The target was a nuclear transport factor 2 family protein from Pseudomonadaceae. Its binding site was a largely hydrophobic surface made up of strands, helices and loops, including the C-terminal tail.

Target sequence: MASDTDGDYNNGSTLLPEQHMDTLLQHQQINDLLIRYGCALDERDWTGLGQVFTEQARVDYGSLGIFEGRDAVVAVAREFIESCGATQHLIGNVRIETDADNPDSARTRCYVQATHASRQPDQSGLMTLWGEYRDQLVRQGDGWAITARSLVIQHIHGDIGVALKGAGH

The binder was an 80-residue minibinder with three helices, starting from: GKGGKPSAPLIFPIFAMRFIQVAQDNLDLDDDDRRDKLEEDMDEVIEEARKFMEERGVPVDEREAVLKKLEKLKDKYLKQ

The predicted pose of the binder on its target:
Amino acid sequence: MASDTDGDYNNGSTLLPEQHMDTLLQHQQINDLLIRYGCALDERDWTGLGQVFTEQARVDYGSLGIFEGRDAVVAVAREFIESCGATQHLIGNVRIETDADNPDSARTRCYVQATHASRQPDQSGLMTLWGEYRDQLVRQGDGWAITARSLVIQHIHGDIGVALKGAGH
Amino acid sequence: GKGGKPSAPLIFPIFAMRFIQVAQDNLDLDDDDRRDKLEEDMDEVIEEARKFMEERGVPVDEREAVLKKLEKLKDKYLKQ
């Protein structure tokens, strides 16, 4: 039975209804942030992609390189995506870790499955990447942003050349 | 926009992804065969990167920087 908010508070026993609502809102905002990342790439919304990251964000793509700062992160993503035709970034299996002692930060893990088609409409080349993002999030305004990200690539299937064939158009 | 050749910062990540595929394709070999095949396949990727950059007119100093990074990455895979 949920506690009545105009009744007694018990600091050591149960959460108040507004505390449960705050947790649900936090999880929804974090999940929406991760989904917006994928959507921004597929829609080529570079301003929206930048808004996912803090200005000083660091993205570690492992052997593919480390990118420091929002502008560098957006620039490399833009260059790669614009070299492809249609893309689809599916985000799922989101796990969110928070710390009551550090309420302005969170850590997440999620899977990404990203398929990239050839930019040339008469070619059937596809490339799909399966990976896991491991993210450090911070509160930014009324929402959240990624301040550190690493990608663990689990598999790449297909023709990585789809990005090379579209370059220069 | 849509124009131009890939910048040098993008070239290394693209060919590094080919290294990841090469490593994945060779996981089912025994240790000695895997190492030999991996080195051979990665040398082919490095040569593909060289030809790609030459064909697109990438300046020599930028080509050498990318190739040096790819050689260093290959060495890491061969040490595993």
């Amino acid at each position: 039975m949920a506690s009545d908010t105009d009744g007694d508070y018990n600091n050591g026993s149960t959460l108040l209804p507004e505390q449960h609502m705050d947790t649900l809102l936090q999880h929804q905002q974090i999940n929406d942030l991760l989904i917006r990342y994928g959507c921004a790439l597929d829609e080529r919304d570079w301003t929206g992609l930048g808004q996912v990251f803090t200005e000083q964000a660091r993205v570690d793509y492992g052997s593919l390189g480390i990118f420091e700062g929002r502008d560098a992160v957006v620039a490399v993503a833009r260059e790669f995506i614009e070299s492809c035709g249609a893309t689809q970034h599916l985000i799922g299996n989101v796990r969110i870790e928070t710390d009551a002692d550090n309420p302005d930060s969170a850590r997440t893990r999620c899977y990404v499955q990203a398929t990239h088609a050839s930019r040339q409409p008469d070619q059937s080349g596809l490339m799909t990447l399966w990976g896991e993002y491991r993210d450090q999030l911070v509160r930014q305004g009324d929402g959240w942003a990624i301040t550190a990200r690493s990608l663990v690539i689990q598999h790449i299937h297909g023709d990585i050349g789809v990005a090379l064939k579209g370059a220069g158009h | 926009g849509k124009g131009g050749k890939p910048s040098a910062p993008l070239i290394f990540p693209i060919f590094a992804m080919r290294f990841i595929q090469v490593a994945q394709d060779n996981l089912d070999l025994d240790d000695d065969d895997r190492r030999d095949k991996l080195e051979e396949d990665m040398d082919e990727v490095i040569e593909e990167a060289r030809k790609f950059m030459e064909e697109r007119g990438v300046p020599v100093d930028e080509r050498e920087a990318v190739l040096k990074k790819l050689e260093k990455l290959k060495d890491k895979y061969l040490k595993q």

All structures and binding outcomes here are computer predictions, not measurements. Each variant was built on the running best and compared with it.

## Variant 1: positions 6 and 12

With tyrosine in place of Pro6 and leucine in place of Phe12, the binder was predicted to bind more weakly. Pro6 had rested against the target's Ala167 and Phe12 against its Leu64, and neither replacement kept a steady contact. Either loss could have been responsible. The starting design remained the running best.

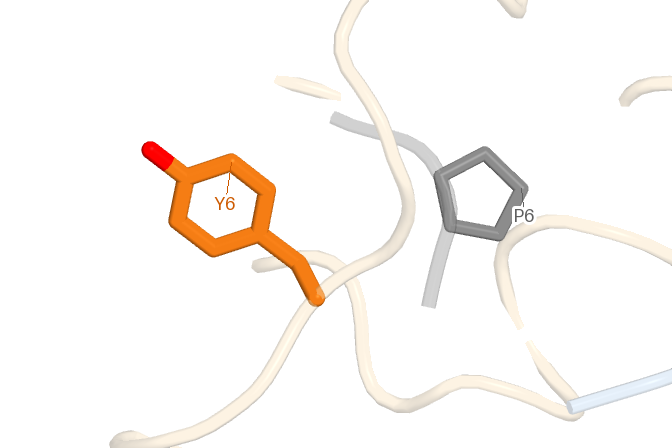
Tyrosine (orange) in place of Pro6 (gray), with the old binder overlaid on the new pose and no target residue (blue in other views) near enough to draw. Here and below, any dashes link polar atoms that lie close in one sampled model; the text follows the consensus of the predictions, so the two can differ.

## Variant 2: position 1

Serine in place of Gly1 left predicted binding about the same and was not kept. Neither residue made lasting contact with the target.

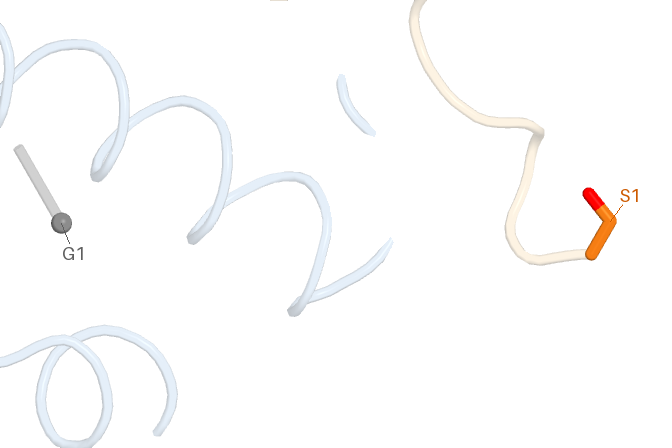
Serine in place of Gly1, overlaid, with no target residue close enough to show.

## Variant 3: positions 20 and 21

Leucine in place of both Ile20 and Gln21 was predicted to diminish binding greatly, and the pair was dropped. In helix 1, Ile20 had lain against the target's Ile153 and Ile156. Gln21 had hydrogen-bonded to the target backbone at Ile156 and Gly158 while touching Ile156 and Ile160.

The variant could not be placed reliably on the target, so its contacts were unknown. A leucine side chain cannot form hydrogen bonds, which made position 21 the likelier cause, but neither substitution was tried alone.

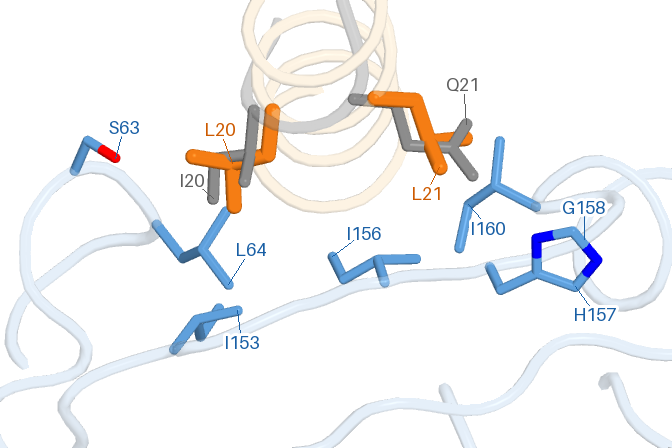
Leucines in place of Ile20 and Gln21, with target residues including Ile153, Ile156, Gly158 and Ile160.

## Variant 4: positions 3 and 15

A variant with leucine in place of Gly3 and proline in place of Phe15 was predicted to bind more weakly and was set aside. Position 3 had no steady contact before or after. Position 15 lost the target's Leu164, and the binder's Gln21 stopped packing against Ile156, although its Met17 and Phe52 gained contacts with the target's Met127 and Ala167, respectively. Proline may have distorted helix 1, though its effect was not isolated.

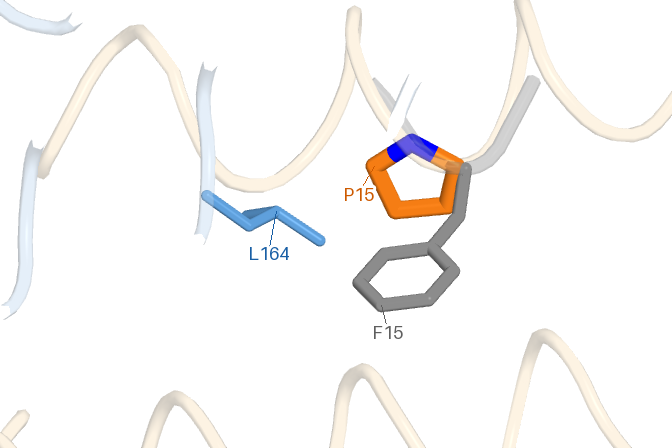
Proline in place of Phe15, beside the target's Leu164.

## Variant 5: position 3

Glutamine in place of Gly3 was predicted to boost binding, and this became the running best. Like the glycine, the new loop residue had no steady partner on the target, so the benefit was probably indirect. The binder's Arg56 gained hydrogen bonds to the target backbone at Leu164 and Ala167, and its Pro6 reached the target's Gly168. Meanwhile, its Gln24 lost a hydrogen bond to the target backbone at Gln154.

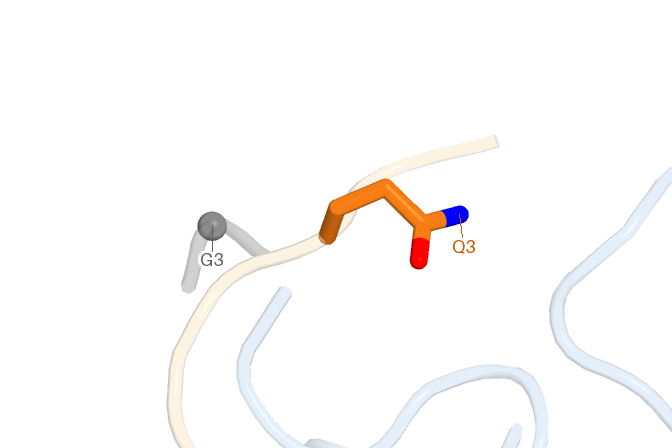
Glutamine in place of Gly3, overlaid, with no target residue within drawing range.

## Variant 6: positions 18 and 52

Given lysine in place of Arg18 and tyrosine in place of Phe52, the binder was predicted to bind more tightly. Both substitutions were carried forward. Lys18 leaned on the target's Ile160, as arginine had. In helix 2, Tyr52 kept the ring's contact with the target's Leu164 and added a hydrogen bond to its backbone. The new hydroxyl was a plausible source of the gain, but the lysine may also have contributed.

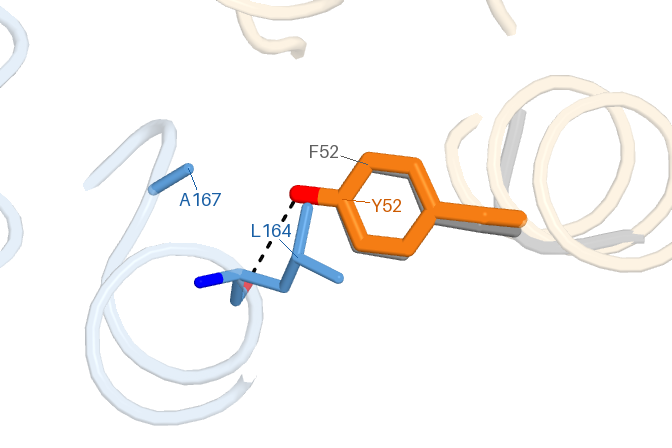
Tyrosine in place of Phe52, with the target's Leu164 and Ala167.

## Variant 7: position 75

Glutamine in place of Asp75 made no appreciable difference to predicted binding and was left behind. This helix 3 position did not engage the target with either side chain.

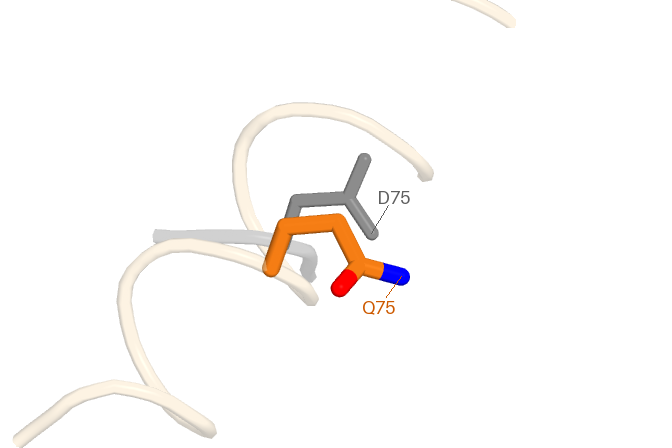
Glutamine in place of Asp75, with no target residue near enough to appear.

## Variant 8: position 14

Alanine in place of Ile14 was predicted to diminish binding, so isoleucine stayed. From helix 1 it had spanned the target's Phe80, Ala163 and Leu164, whereas alanine reached only Leu164. The binder's Pro13 also lost touch with the target's Leu64. Reduced hydrophobic packing seemed the likely cost in this background.

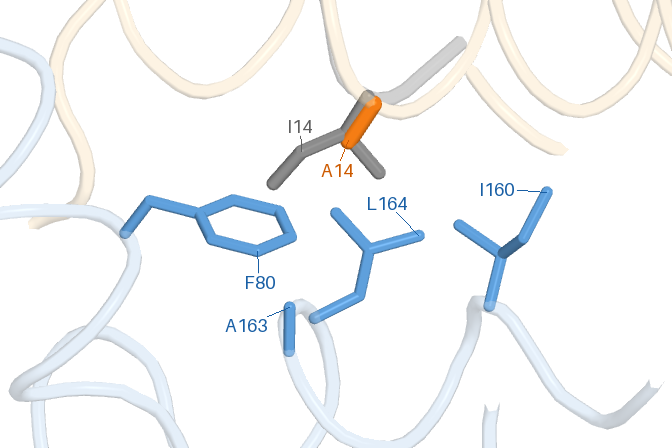
Alanine in place of Ile14, among the target's Phe80, Ile160, Ala163 and Leu164.

## Variant 9: position 10

With phenylalanine in place of Leu10, predicted binding was essentially unchanged, and leucine was retained. Early in helix 1, the ring kept leucine's contacts with the target's Glu79 and Phe80 and added Ser83, Ala163 and Ala167. However, the binder's Ile14 lost Ala163, so the ring may partly have taken over surface that was already covered.

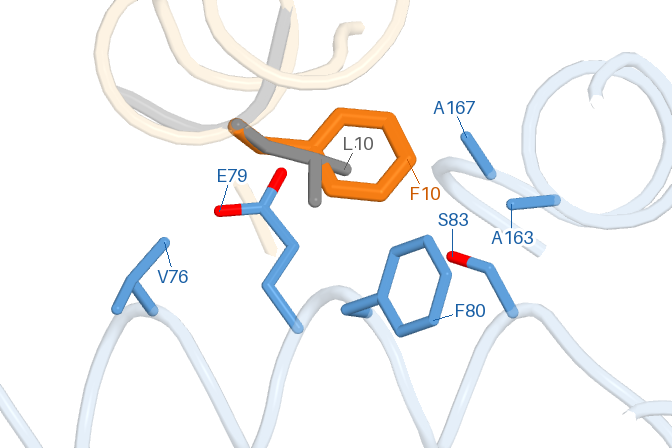
Phenylalanine in place of Leu10, with target residues including Glu79, Phe80, Ser83, Ala163 and Ala167.

## Variant 10: position 3

Arginine in place of Gln3 gave a variant predicted to bind more weakly, and glutamine stayed. Gln3 had only grazed the target's tail, from Lys165 to His169. Arginine instead formed a salt bridge with the target's Glu79, and the backbone hydrogen bond between binder Gly4 and target Gly168 disappeared. The charge pair may have drawn the loop away from the tail.

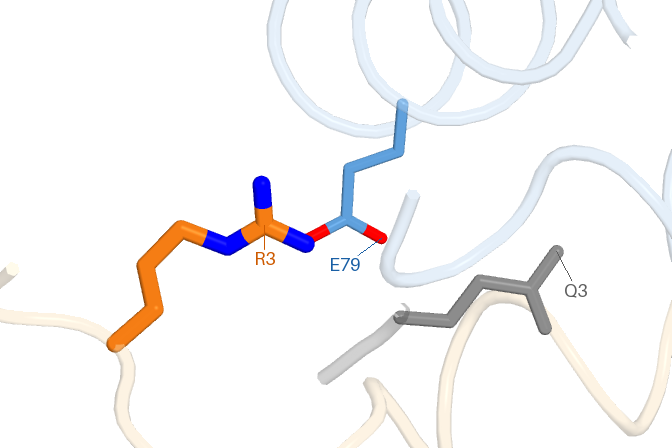
Arginine in place of Gln3, overlaid, with the target's Glu79.

## Variant 11: position 13

Methionine in place of Pro13 was predicted to boost binding and joined the running best. Proline had touched only the target's Leu64, while methionine also reached Tyr61, Phe67 and Val76. The binder's Pro9 gained contact with Phe67 too. A long, flexible, nonpolar side chain appeared to suit this aromatic and aliphatic patch, and removing a proline may also have steadied helix 1.

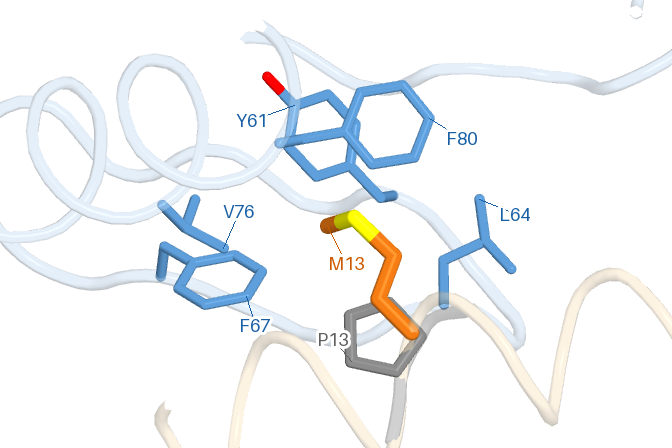
Methionine in place of Pro13, with the target's Tyr61, Leu64, Phe67, Val76 and Phe80.

## Variant 12: position 73

Phenylalanine in place of Leu73 was predicted to diminish binding and was discarded. Both side chains met the target's Ser63 from helix 3, so the contacts did not explain the decline.

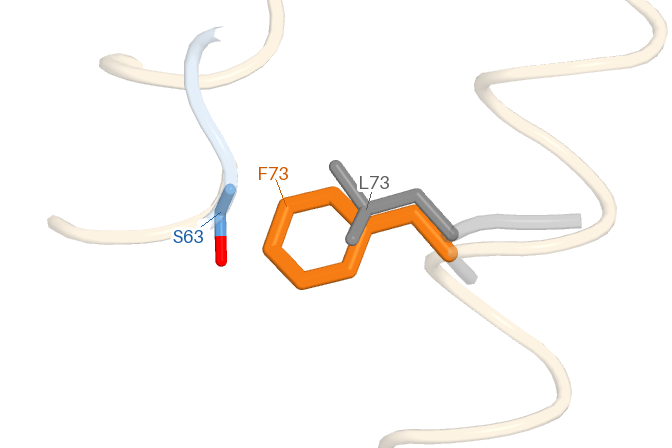
Phenylalanine in place of Leu73, next to the target's Ser63.

## Variant 13: position 14

Alanine in place of Ile14, now alongside Met13, left predicted binding roughly level and was not adopted. Position 14 again lost the target's Phe80 and Ala163, and the binder's Pro6 lost Gly168. This time Met13 picked up Phe80, which may explain why the smaller side chain was tolerated here and not in variant 8.

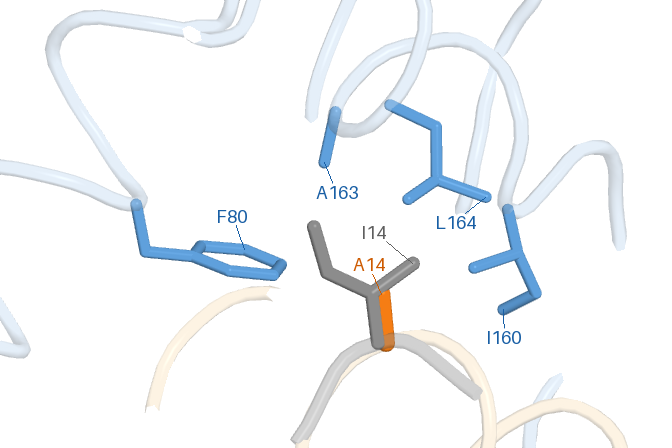
Alanine in place of Ile14, with the target's Phe80, Ile160, Ala163 and Leu164.

## Variant 14: positions 14 and 31

With alanine in place of both Ile14 and Asp31, the binder was predicted to bind about as tightly as the running best, which stood. Position 14 kept only the target's Leu164, and Pro6 again parted from the target's Gly168. Position 31, in helix 2, had no steady contact in either form, consistent with its adding little to the previous result.

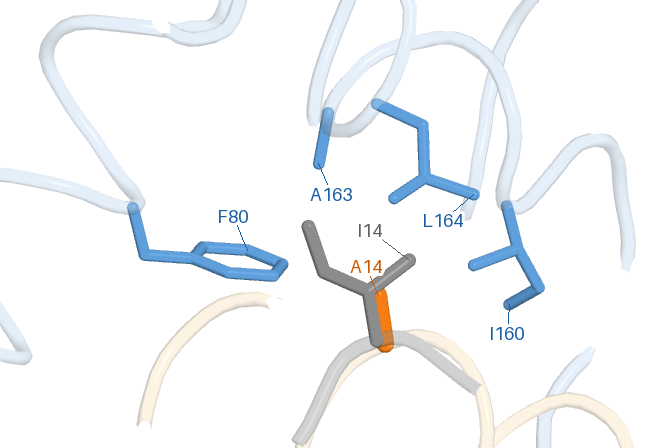
Alanine in place of Ile14 in the double variant, near the target's Phe80, Ile160, Ala163 and Leu164.

## Variant 15: positions 1 and 20

Serine in place of Gly1 and valine in place of Ile20 had little effect on predicted binding, and neither was kept. Position 1 gave up a faint contact with the target's His169. Valine lost the target's Leu64 but held Ile153 and Ile156, suggesting that a smaller branched side chain was enough there.

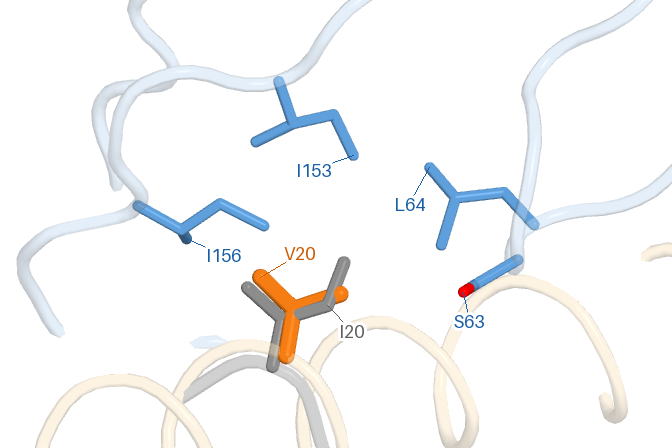
Valine in place of Ile20, with the target's Ser63, Leu64, Ile153 and Ile156.

## Variant 16: positions 16 and 77

Glutamine in place of Ala16 and asparagine in place of Tyr77 were together predicted to diminish binding, and both were dropped. Gln16 kept alanine's contact with the target's Leu64 and added packing and a hydrogen bond with Ser63, which position 77 in helix 3 stopped brushing. The binder's Gln21 also lost its packing against the target's Ile156. The larger residue may have nudged helix 1, but losing the tyrosine could also have mattered.

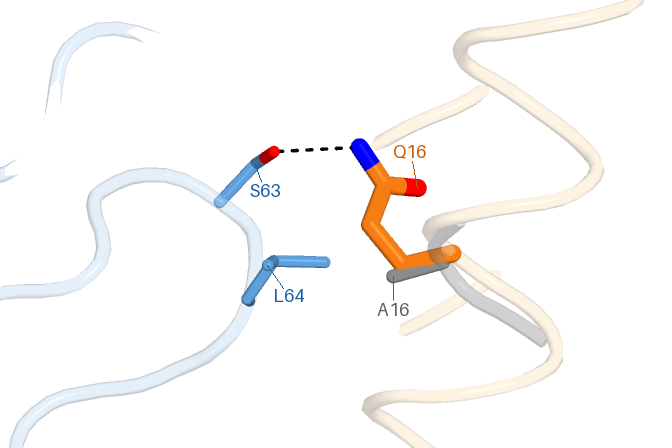
Glutamine in place of Ala16, beside the target's Ser63 and Leu64.

## The final design

The overall best was variant 11, carrying Gln3, Met13, Lys18 and Tyr52. It was predicted to bind far more tightly than the starting design, with a confidently modelled interface.

Final sequence: GKQGKPSAPLIFMIFAMKFIQVAQDNLDLDDDDRRDKLEEDMDEVIEEARKYMEERGVPVDEREAVLKKLEKLKDKYLKQ

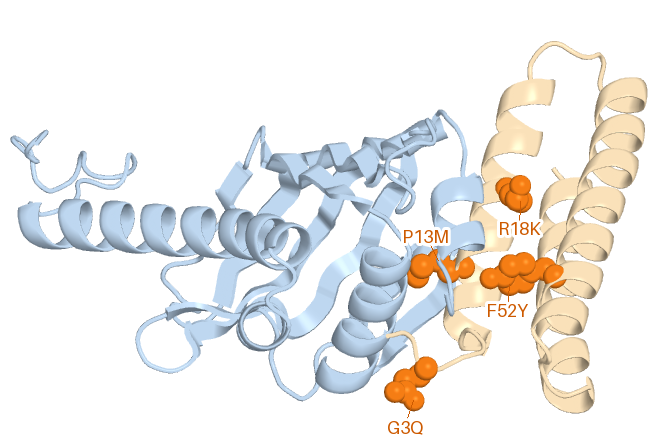
The final complex, with the target pale blue, the binder pale orange and the side chains that differ from the start as orange spheres.

## What this target wants from a binder

The predictions favored a hydrophobic face on helix 1, where Leu10, Phe12, Met13, Ile14, Phe15, Ala16, Met17 and Ile20 covered the target around Leu64, Phe80, Ile156 and Leu164. Position 13 did better with a long nonpolar side chain. With methionine there, alanine was tolerated at 14 and valine at 20.

The favored designs also hydrogen-bonded to the target's backbone, through Gln21 to Ile156 and Gly158, Tyr52 to Leu164, and Arg56 to Leu164 and Ala167. Their N-terminal loop lay along the target's tail, with glutamine preferred at position 3.

The predictions argued against arginine at 3 and phenylalanine at 73. Less directly, since these came in pairs, they argued against replacing Pro6 and Phe12, putting proline at 15, enlarging Ala16 while removing Tyr77, and above all putting leucines at 20 and 21. A new salt bridge or extra packing did not reliably help predicted binding when existing contacts were lost along the way.